Mutations in a nanobody against a HicB-like antitoxin

The target was a HicB-like antitoxin domain-containing protein from Chloroflexota.

Target sequence: MDFAKILQSKLEADGSMRHILLYTDEDGAWCASVPSLPGCHSQGATREETLVNIKEAIALYVEALKEDGVPVPDEPEIMVLEQV

Starting nanobody, numbered sequentially rather than by an antibody scheme: QVQLQESGGGTVQPGGSLKLSCSAAPEISFSRQSMGWFRQAPGQEREFVAGIGSSGRIKYYADSVKGRFTISRDNAMNAVYLQMNSVKAEDTAVYYCAASKRSFLIAFPKYYDYWGQGTQVTVSS

Predicted structure:
């Protein structure tokens, strides 16, 4: 993943703030991932649509964790992108 | 409704490689679907292995397979693949291909709408 094209943002979902990684793919579609929730991702035609989609995805992800009796991960206060 | 068919399963030695394929009937297109591979060992719940977004740029792997397995798609061939390298005994399972109607990829089976019948992978010496 090319970190030069990744935007880090925070989004309120599930009643708390979550760090979101936003980026575009080679077709120009917007993508998002939630580092604190492994396997939670979204896509959209615009940045705004992608944020709406990732908010919904977070809610569904958290619902699945609760149904399985798994603790919902807390969001770290600080998150840093490092190129290694 | 999308019909999925896995192929490529079989027996492989530890440390070996195997490539799984997932296809749909030719009149059905994967190009708008997020796709995933899941697996289920005897006595275990179905677990996420790898997922791929509709464009192929979003890829996500379970920690247990990261660095060993690669998911890919070929929309012209209407196919999704799972390249399994450096396989281990714990990779023994029935592997399932799945597709989601949703615009997002989530690593939980309940959010996938279409499933294949599964292909057995057995890792033994």
């Amino acid at each position: 993943m090319d970190f030069a094209k990744i935007l880090q943002s925070k989004l309120e979902a599930d009643g708390s703030m979550r760090h979101i990684l936003l980026y575009t793919d080679e077709d120009g579609a917007w993508c998002a991932s939630v580092p604190s929730l492994p396997g939670c991702h979204s896509q959209g035609a615009t940045r705004e649509e992608t944020l709406v989609n990732i908010k919904e995805a977070i809610a569904l992800y958290v619902e699945a964790l609760k149904e399985d009796g798994v603790p919902v991960p807390d969001e770290p206060e600080i998150m840093v992108l490092e190129q290694v | 409704q999308v019909q999925l068919q896995e192929s490529g399963g079989g027996t492989v030695q530890p440390g070996g490689s195997l490539k799984l394929s997932c296809s749909a009937a030719p009149e059905i297109s994967f190009s708008r679907q997020s796709m995933g591979w899941f697996r289920q060992a005897p006595g275990q719940e179905r677990e996420f292995v790898a997922g791929i977004g509709s464009s192929g740029r979003i890829k996500y792997y379970a920690d247990s397979v990261k660095g060993r397995f690669t998911i890919s798609r070929d929309n012209a061939m209407n196919a999704v693949y799972l390249q399994m390298n450096s396989v281990k005994a714990e990779d023994t399972a029935v592997y399932y291909c799945a597709a989601s109607k949703r615009s997002f990829l989530i690593a939980f089976p309940k959010y996938y709408d279409y499933w294949g019948q599964g292909t057995q992978v057995t890792v033994s010496s």

All structures and outcomes here were computed rather than measured, and real binding may differ.

For this binder, S54L/A107P was predicted to help binding greatly, and the variant became the running best. In CDR2, leucine rested against target Q43, which serine had only grazed. In CDR3, proline, lacking an amide hydrogen, gave up a backbone hydrogen bond to target G39 but stayed against it and reached target Y61. Binder I106 shifted from target A57 to C40 and Y61. Better packing and a stiffer loop may have outweighed the lost bond.

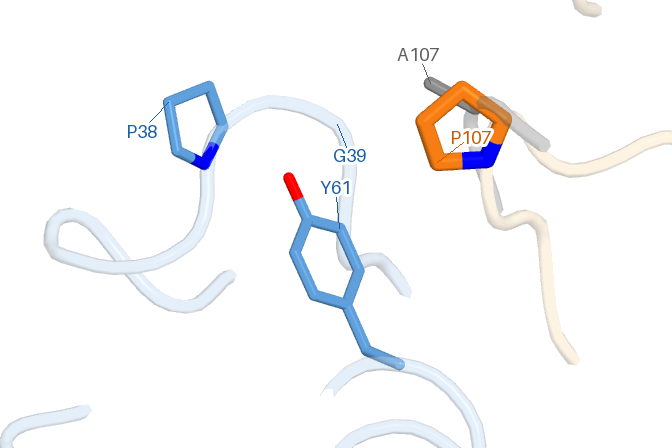
A107P, with the old side chain gray, the new one orange, and target P38, G39 and Y61 blue. Only one of the repeated predictions is pictured each time, with dashes for its possible hydrogen bonds; the text goes by what most predictions agree on, which may be fewer bonds.

For the S103D/I106L variant, binding was expected to be on par with the running best's, and it was not kept. Leucine added contact with target A57, while aspartate preserved the backbone bond to target Q43 but brought a like charge near E49. A gain and a penalty may have cancelled.

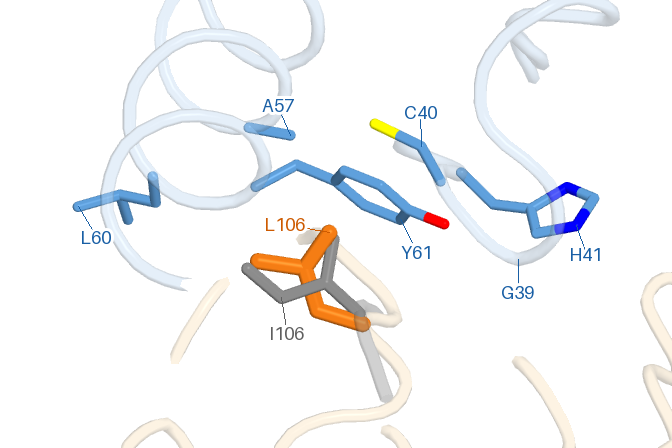
I106L among target C40, A57, L60 and Y61.

When the binder was modified through I106L/Y111F, its predicted affinity fell, and the pair was discarded. This time leucine missed target A57 and also lost L60. Phenylalanine still lay against target L60 and A64 but lacked the hydroxyl that had bonded to the L60 backbone. Binder R102 left L60 too, suggesting a looser hold on this helix.

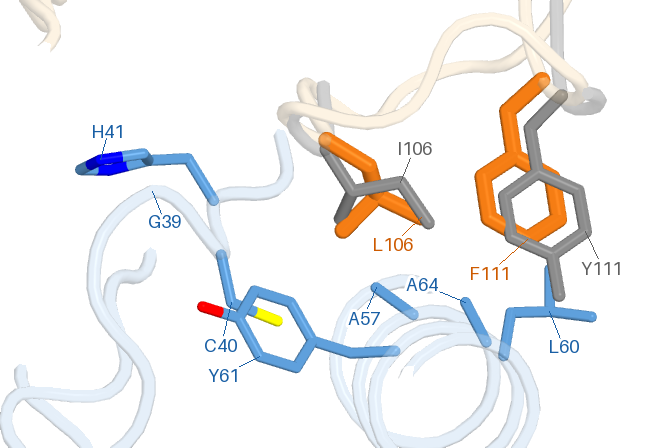
I106L/Y111F beside target C40, L60, Y61 and A64.

With R57G/S103D/K110R engineered in, the binder was modelled as a tighter partner and became the running best. Lysine 110 had paired with target E67; arginine, with its broad charged group, bridged E67 and D68 and leaned on A64. Glycine surrendered packing against target D25 and a salt bridge to E26, while aspartate met target N53 despite nearby E49. The new arginine was a plausible source of the gain, though it was not tested alone.

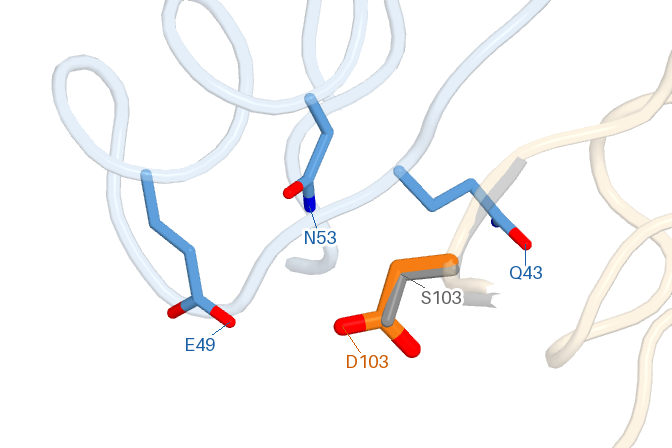
S103D near target Q43, E49 and N53.

In the F104Y/L105Y/R110K variant, the computed bond with the target was far weaker than in the running best. The return to lysine forfeited target D68 and A64. Both tyrosines preserved the old contacts, and binder Y104 even added a hydrogen bond to target E56, but binder R102 lost its salt bridge to that residue. Lost charge pairing or extra bulk may have been responsible.

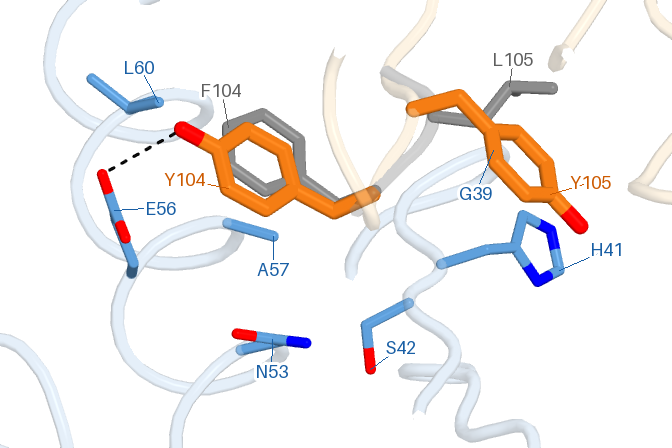
F104Y/L105Y against target H41, S42, E56 and L60.

Applied to this binder, L54Y/S55N/I106T was predicted to be neutral and was not kept. Tyrosine held target Q43 as leucine had, and asparagine moved the hydrogen bond of position 55 from target D25 to Q43. The smaller, polar threonine largely withdrew from target C40, L60 and Y61, a loss perhaps offset by new contact between binder Y60 and target H41.

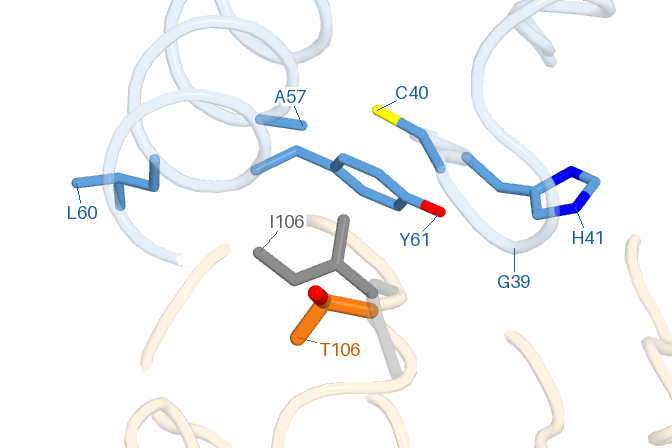
I106T facing target C40, L60 and Y61.

For this binder, S55L/G57S was predicted to hinder binding. Leucine could not replace the hydrogen bond from binder S55 to target D25 and only brushed D27. The new serine at 57 bonded to D25 instead, but binder D103 slipped off target N53. A nonpolar side chain probably suited this acidic patch poorly.

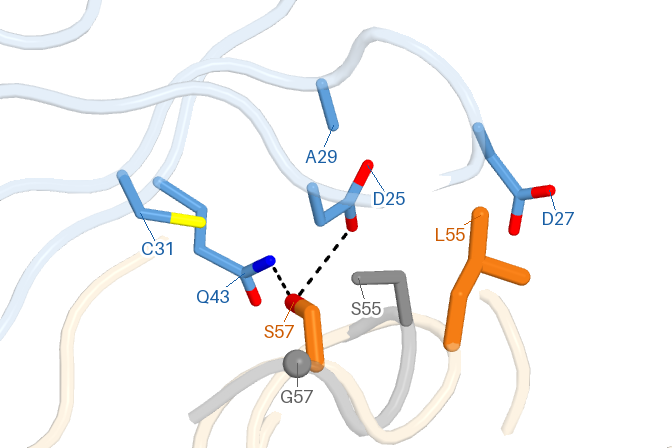
S55L/G57S near target D25, D27 and A29.

For the S100G/I106L variant, binding was expected to be stronger than the running best's, and both mutations were carried forward. Leucine reached target A57 while retaining C40, L60 and Y61. Position 100 had no lasting contact before or after, but binder R102 traded its salt bridge with target E56 for a backbone hydrogen bond to Q43. Since earlier variants with I106L had brought no gain, glycine may have let the loop settle around the leucine.

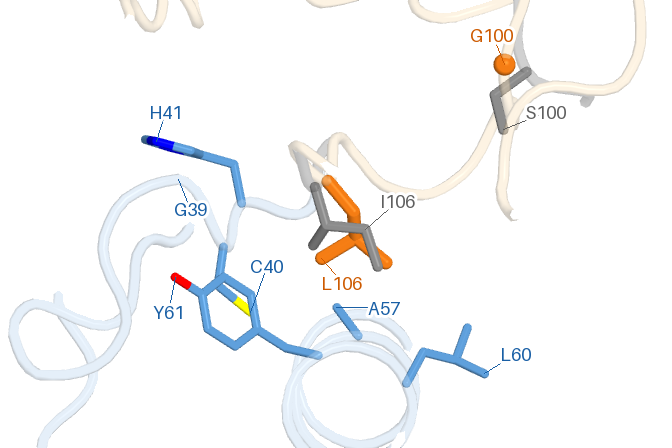
S100G/I106L with target C40, A57, L60 and Y61.

When the binder was modified through K59T/Y111F, its predicted affinity held steady, and the running best stood. Neither residue at 59 engaged the target. Phenylalanine again lost the hydrogen bond to target L60 while covering L60 and A64, suggesting that the ring mattered more than its hydroxyl.

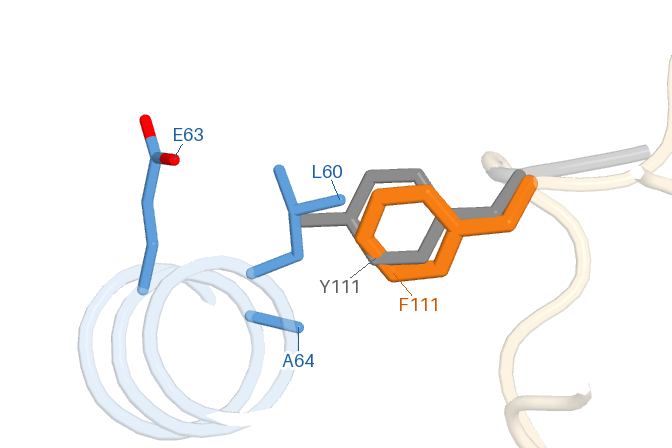
Y111F beside target L60, E63 and A64.

With S55N/Y111F/Y112F engineered in, the binder was modelled as an essentially unchanged partner, and the variant was set aside. Asparagine gave up the hydrogen bond to target D25, binder F111 kept its ring contacts, and position 112 stayed off the interface. Binder L105 also lost its packing against target H41. The contacts did not explain why these losses were tolerated.

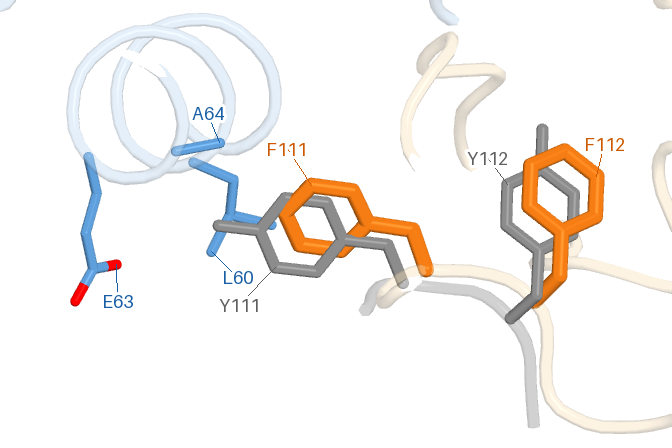
Y111F/Y112F with target L60, E63 and A64.

In the K101R/P109E/Y111F variant, the computed bond with the target was about as strong as in the running best, which was retained. Arginine, like lysine, only skimmed target Q43, and position 109 made no stable contact, so both mutations were probably too peripheral to matter. Phenylalanine again covered target L60 and A64.

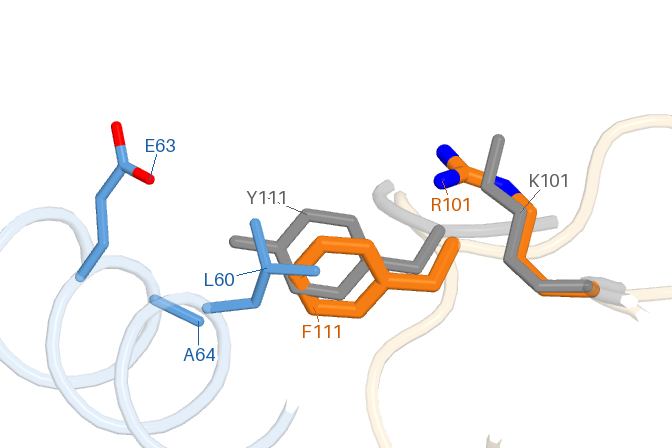
K101R/Y111F with target L60, E63 and A64.

Applied to this binder, S55N/Y111F was predicted to be neutral and was not adopted. The hydrogen bonds to target D25 and the L60 backbone disappeared, while the ring packing survived. Hydrogen bonds at a protein surface compete with water, which may be why these were worth little.

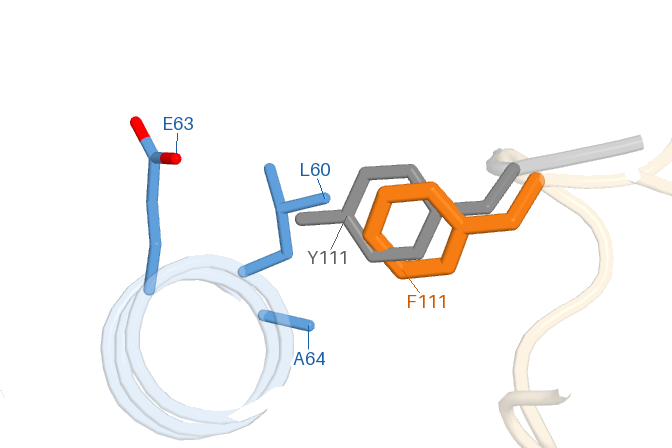
Y111F next to target L60, E63 and A64.

For this binder, F104I/L106K was predicted to hinder binding severely, and the variant could not be placed reliably on the target. Binder F104 had covered target S42, E56, A57 and L60, with L106 alongside against C40, A57, L60 and Y61. Removing the ring while putting a charge into this largely nonpolar groove probably disrupted the core of the interface, though the two effects could not be separated.

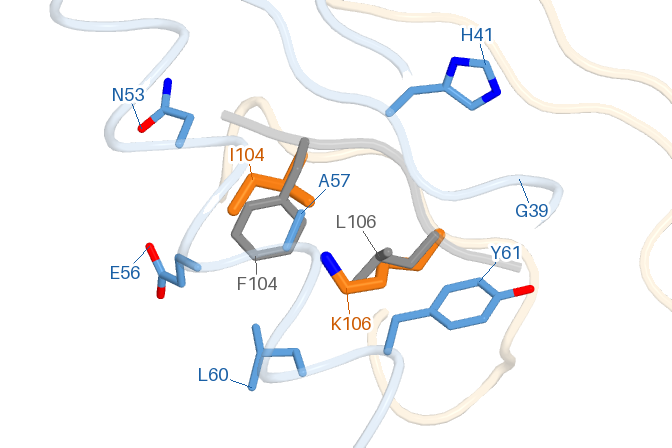
F104I/L106K with target E56, A57, L60 and Y61.

For the I58L/R102L/Y111W variant, binding was expected to be far weaker than the running best's. Leucine at 58, branched differently from isoleucine, lost target C31, and position 102 lost its backbone hydrogen bond to Q43. Tryptophan kept target L60 but neither the hydrogen bond nor A64. Binder F104 also left target S42, and L106 left A57 and Y61, suggesting that altered shapes had displaced CDR3.

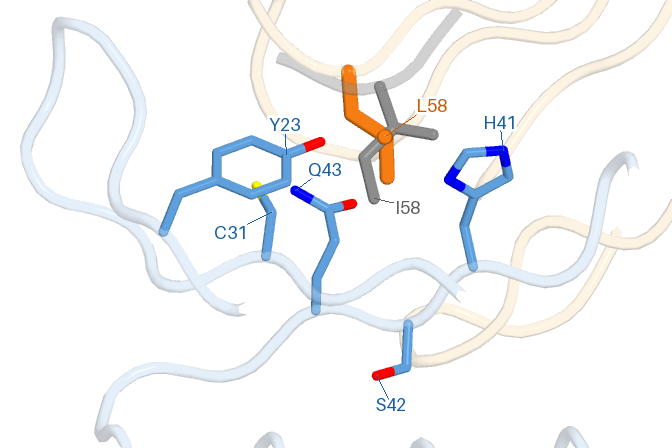
I58L among target C31, H41 and Q43.

When the binder was modified through S55N/K59T, its predicted affinity held steady, and neither mutation was kept. Asparagine hovered near target D25, D27 and A29 without serine's hydrogen bond, and position 59 remained out of contact. A small polar residue seemed sufficient at 55.

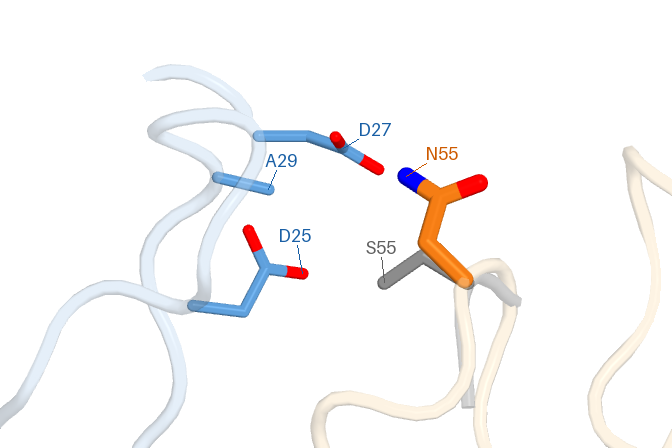
S55N near target D25, D27 and A29.

With Y60I/Y111G engineered in, the binder was modelled as a much looser partner. Isoleucine at 60 kept target G39 and exchanged P38 for H41, while glycine left no side chain to cover target L60 and A64. Binder R110 switched from target D68 to E63, and R102 lost its bond to Q43. The loss of broad aromatic surfaces was the likely cause.

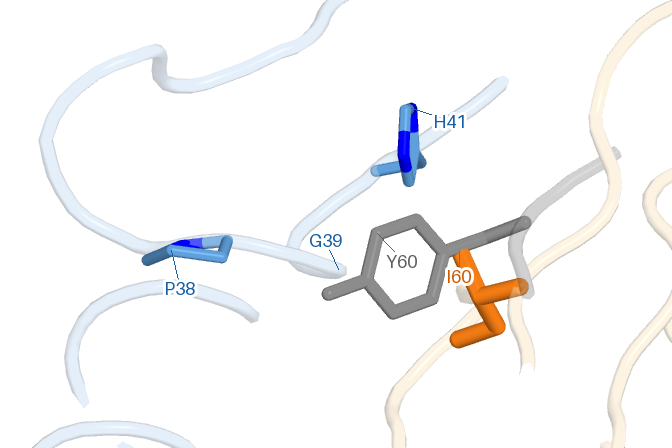
Y60I beside target P38, G39 and H41.

In the S34G/Y111D variant, the computed bond with the target was far weaker than in the running best. Glycine removed a CDR1 hydrogen bond to target Q43. Aspartate scarcely reached target L60 and abandoned A64. A short, negative side chain was probably a poor match for a nonpolar patch on an acidic helix, although S34G may have shared the blame.

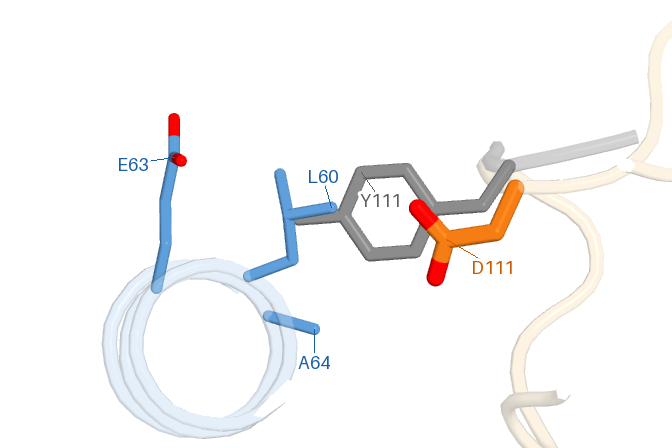
Y111D facing target L60, E63 and A64.

Applied to this binder, L54Y/F108L was predicted to be detrimental. Binder F108 had spanned target Y61, A64 and L65, whereas leucine reached only Y61. Tyrosine preserved the contacts of position 54, but binder S34 and R102 lost hydrogen bonds to target Q43 as S55 gained one. L54Y had appeared in a neutral variant, so the missing ring at 108 was the likelier, though unproven, cause.

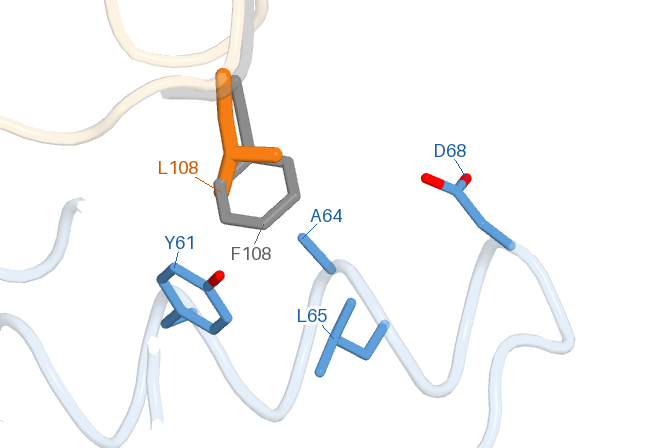
F108L against target Y61, A64 and L65.

The best design overall carried S54L/R57G/S100G/S103D/I106L/A107P/K110R and was predicted to bind far better than the starting nanobody, with a confidently modelled interface.

Final sequence: QVQLQESGGGTVQPGGSLKLSCSAAPEISFSRQSMGWFRQAPGQEREFVAGIGLSGGIKYYADSVKGRFTISRDNAMNAVYLQMNSVKAEDTAVYYCAAGKRDFLLPFPRYYDYWGQGTQVTVSS

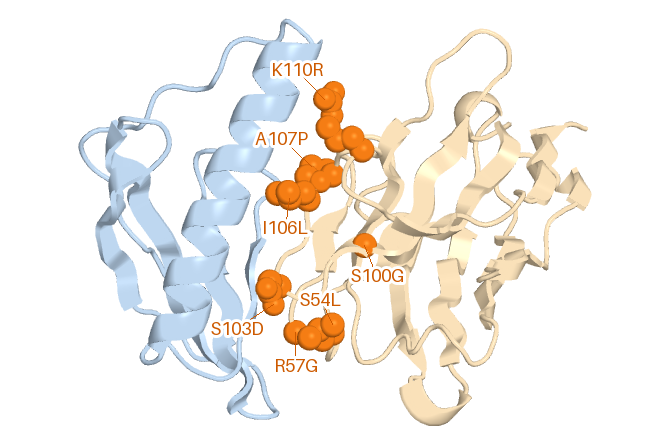
The final complex, with the target pale blue, the binder pale orange and the mutated side chains as orange spheres.

The predictions favor a binder whose CDR3 pairs its backbone with target H41 and Q43, through positions 105 and 103, and lays nonpolar side chains along the target helix from A57 to L65. The preferred set is phenylalanine at 104 and 108, leucine at 106, proline at 107, and tyrosine or phenylalanine at 111, with arginine at 110 to meet target E67 and D68 and perhaps glycine at 100 for flexibility. Outside CDR3, they favor binder S34, L54 and I58 around target Q43, binder Y60 against target P38 and G39, and a small polar residue at 55. Because mutations came in groups, these preferences are inferences. The changes to avoid appear to be a charge at 106, loss of the ring at 104 or 108, leucine at 55, and a tiny, acidic or oversized residue at 111.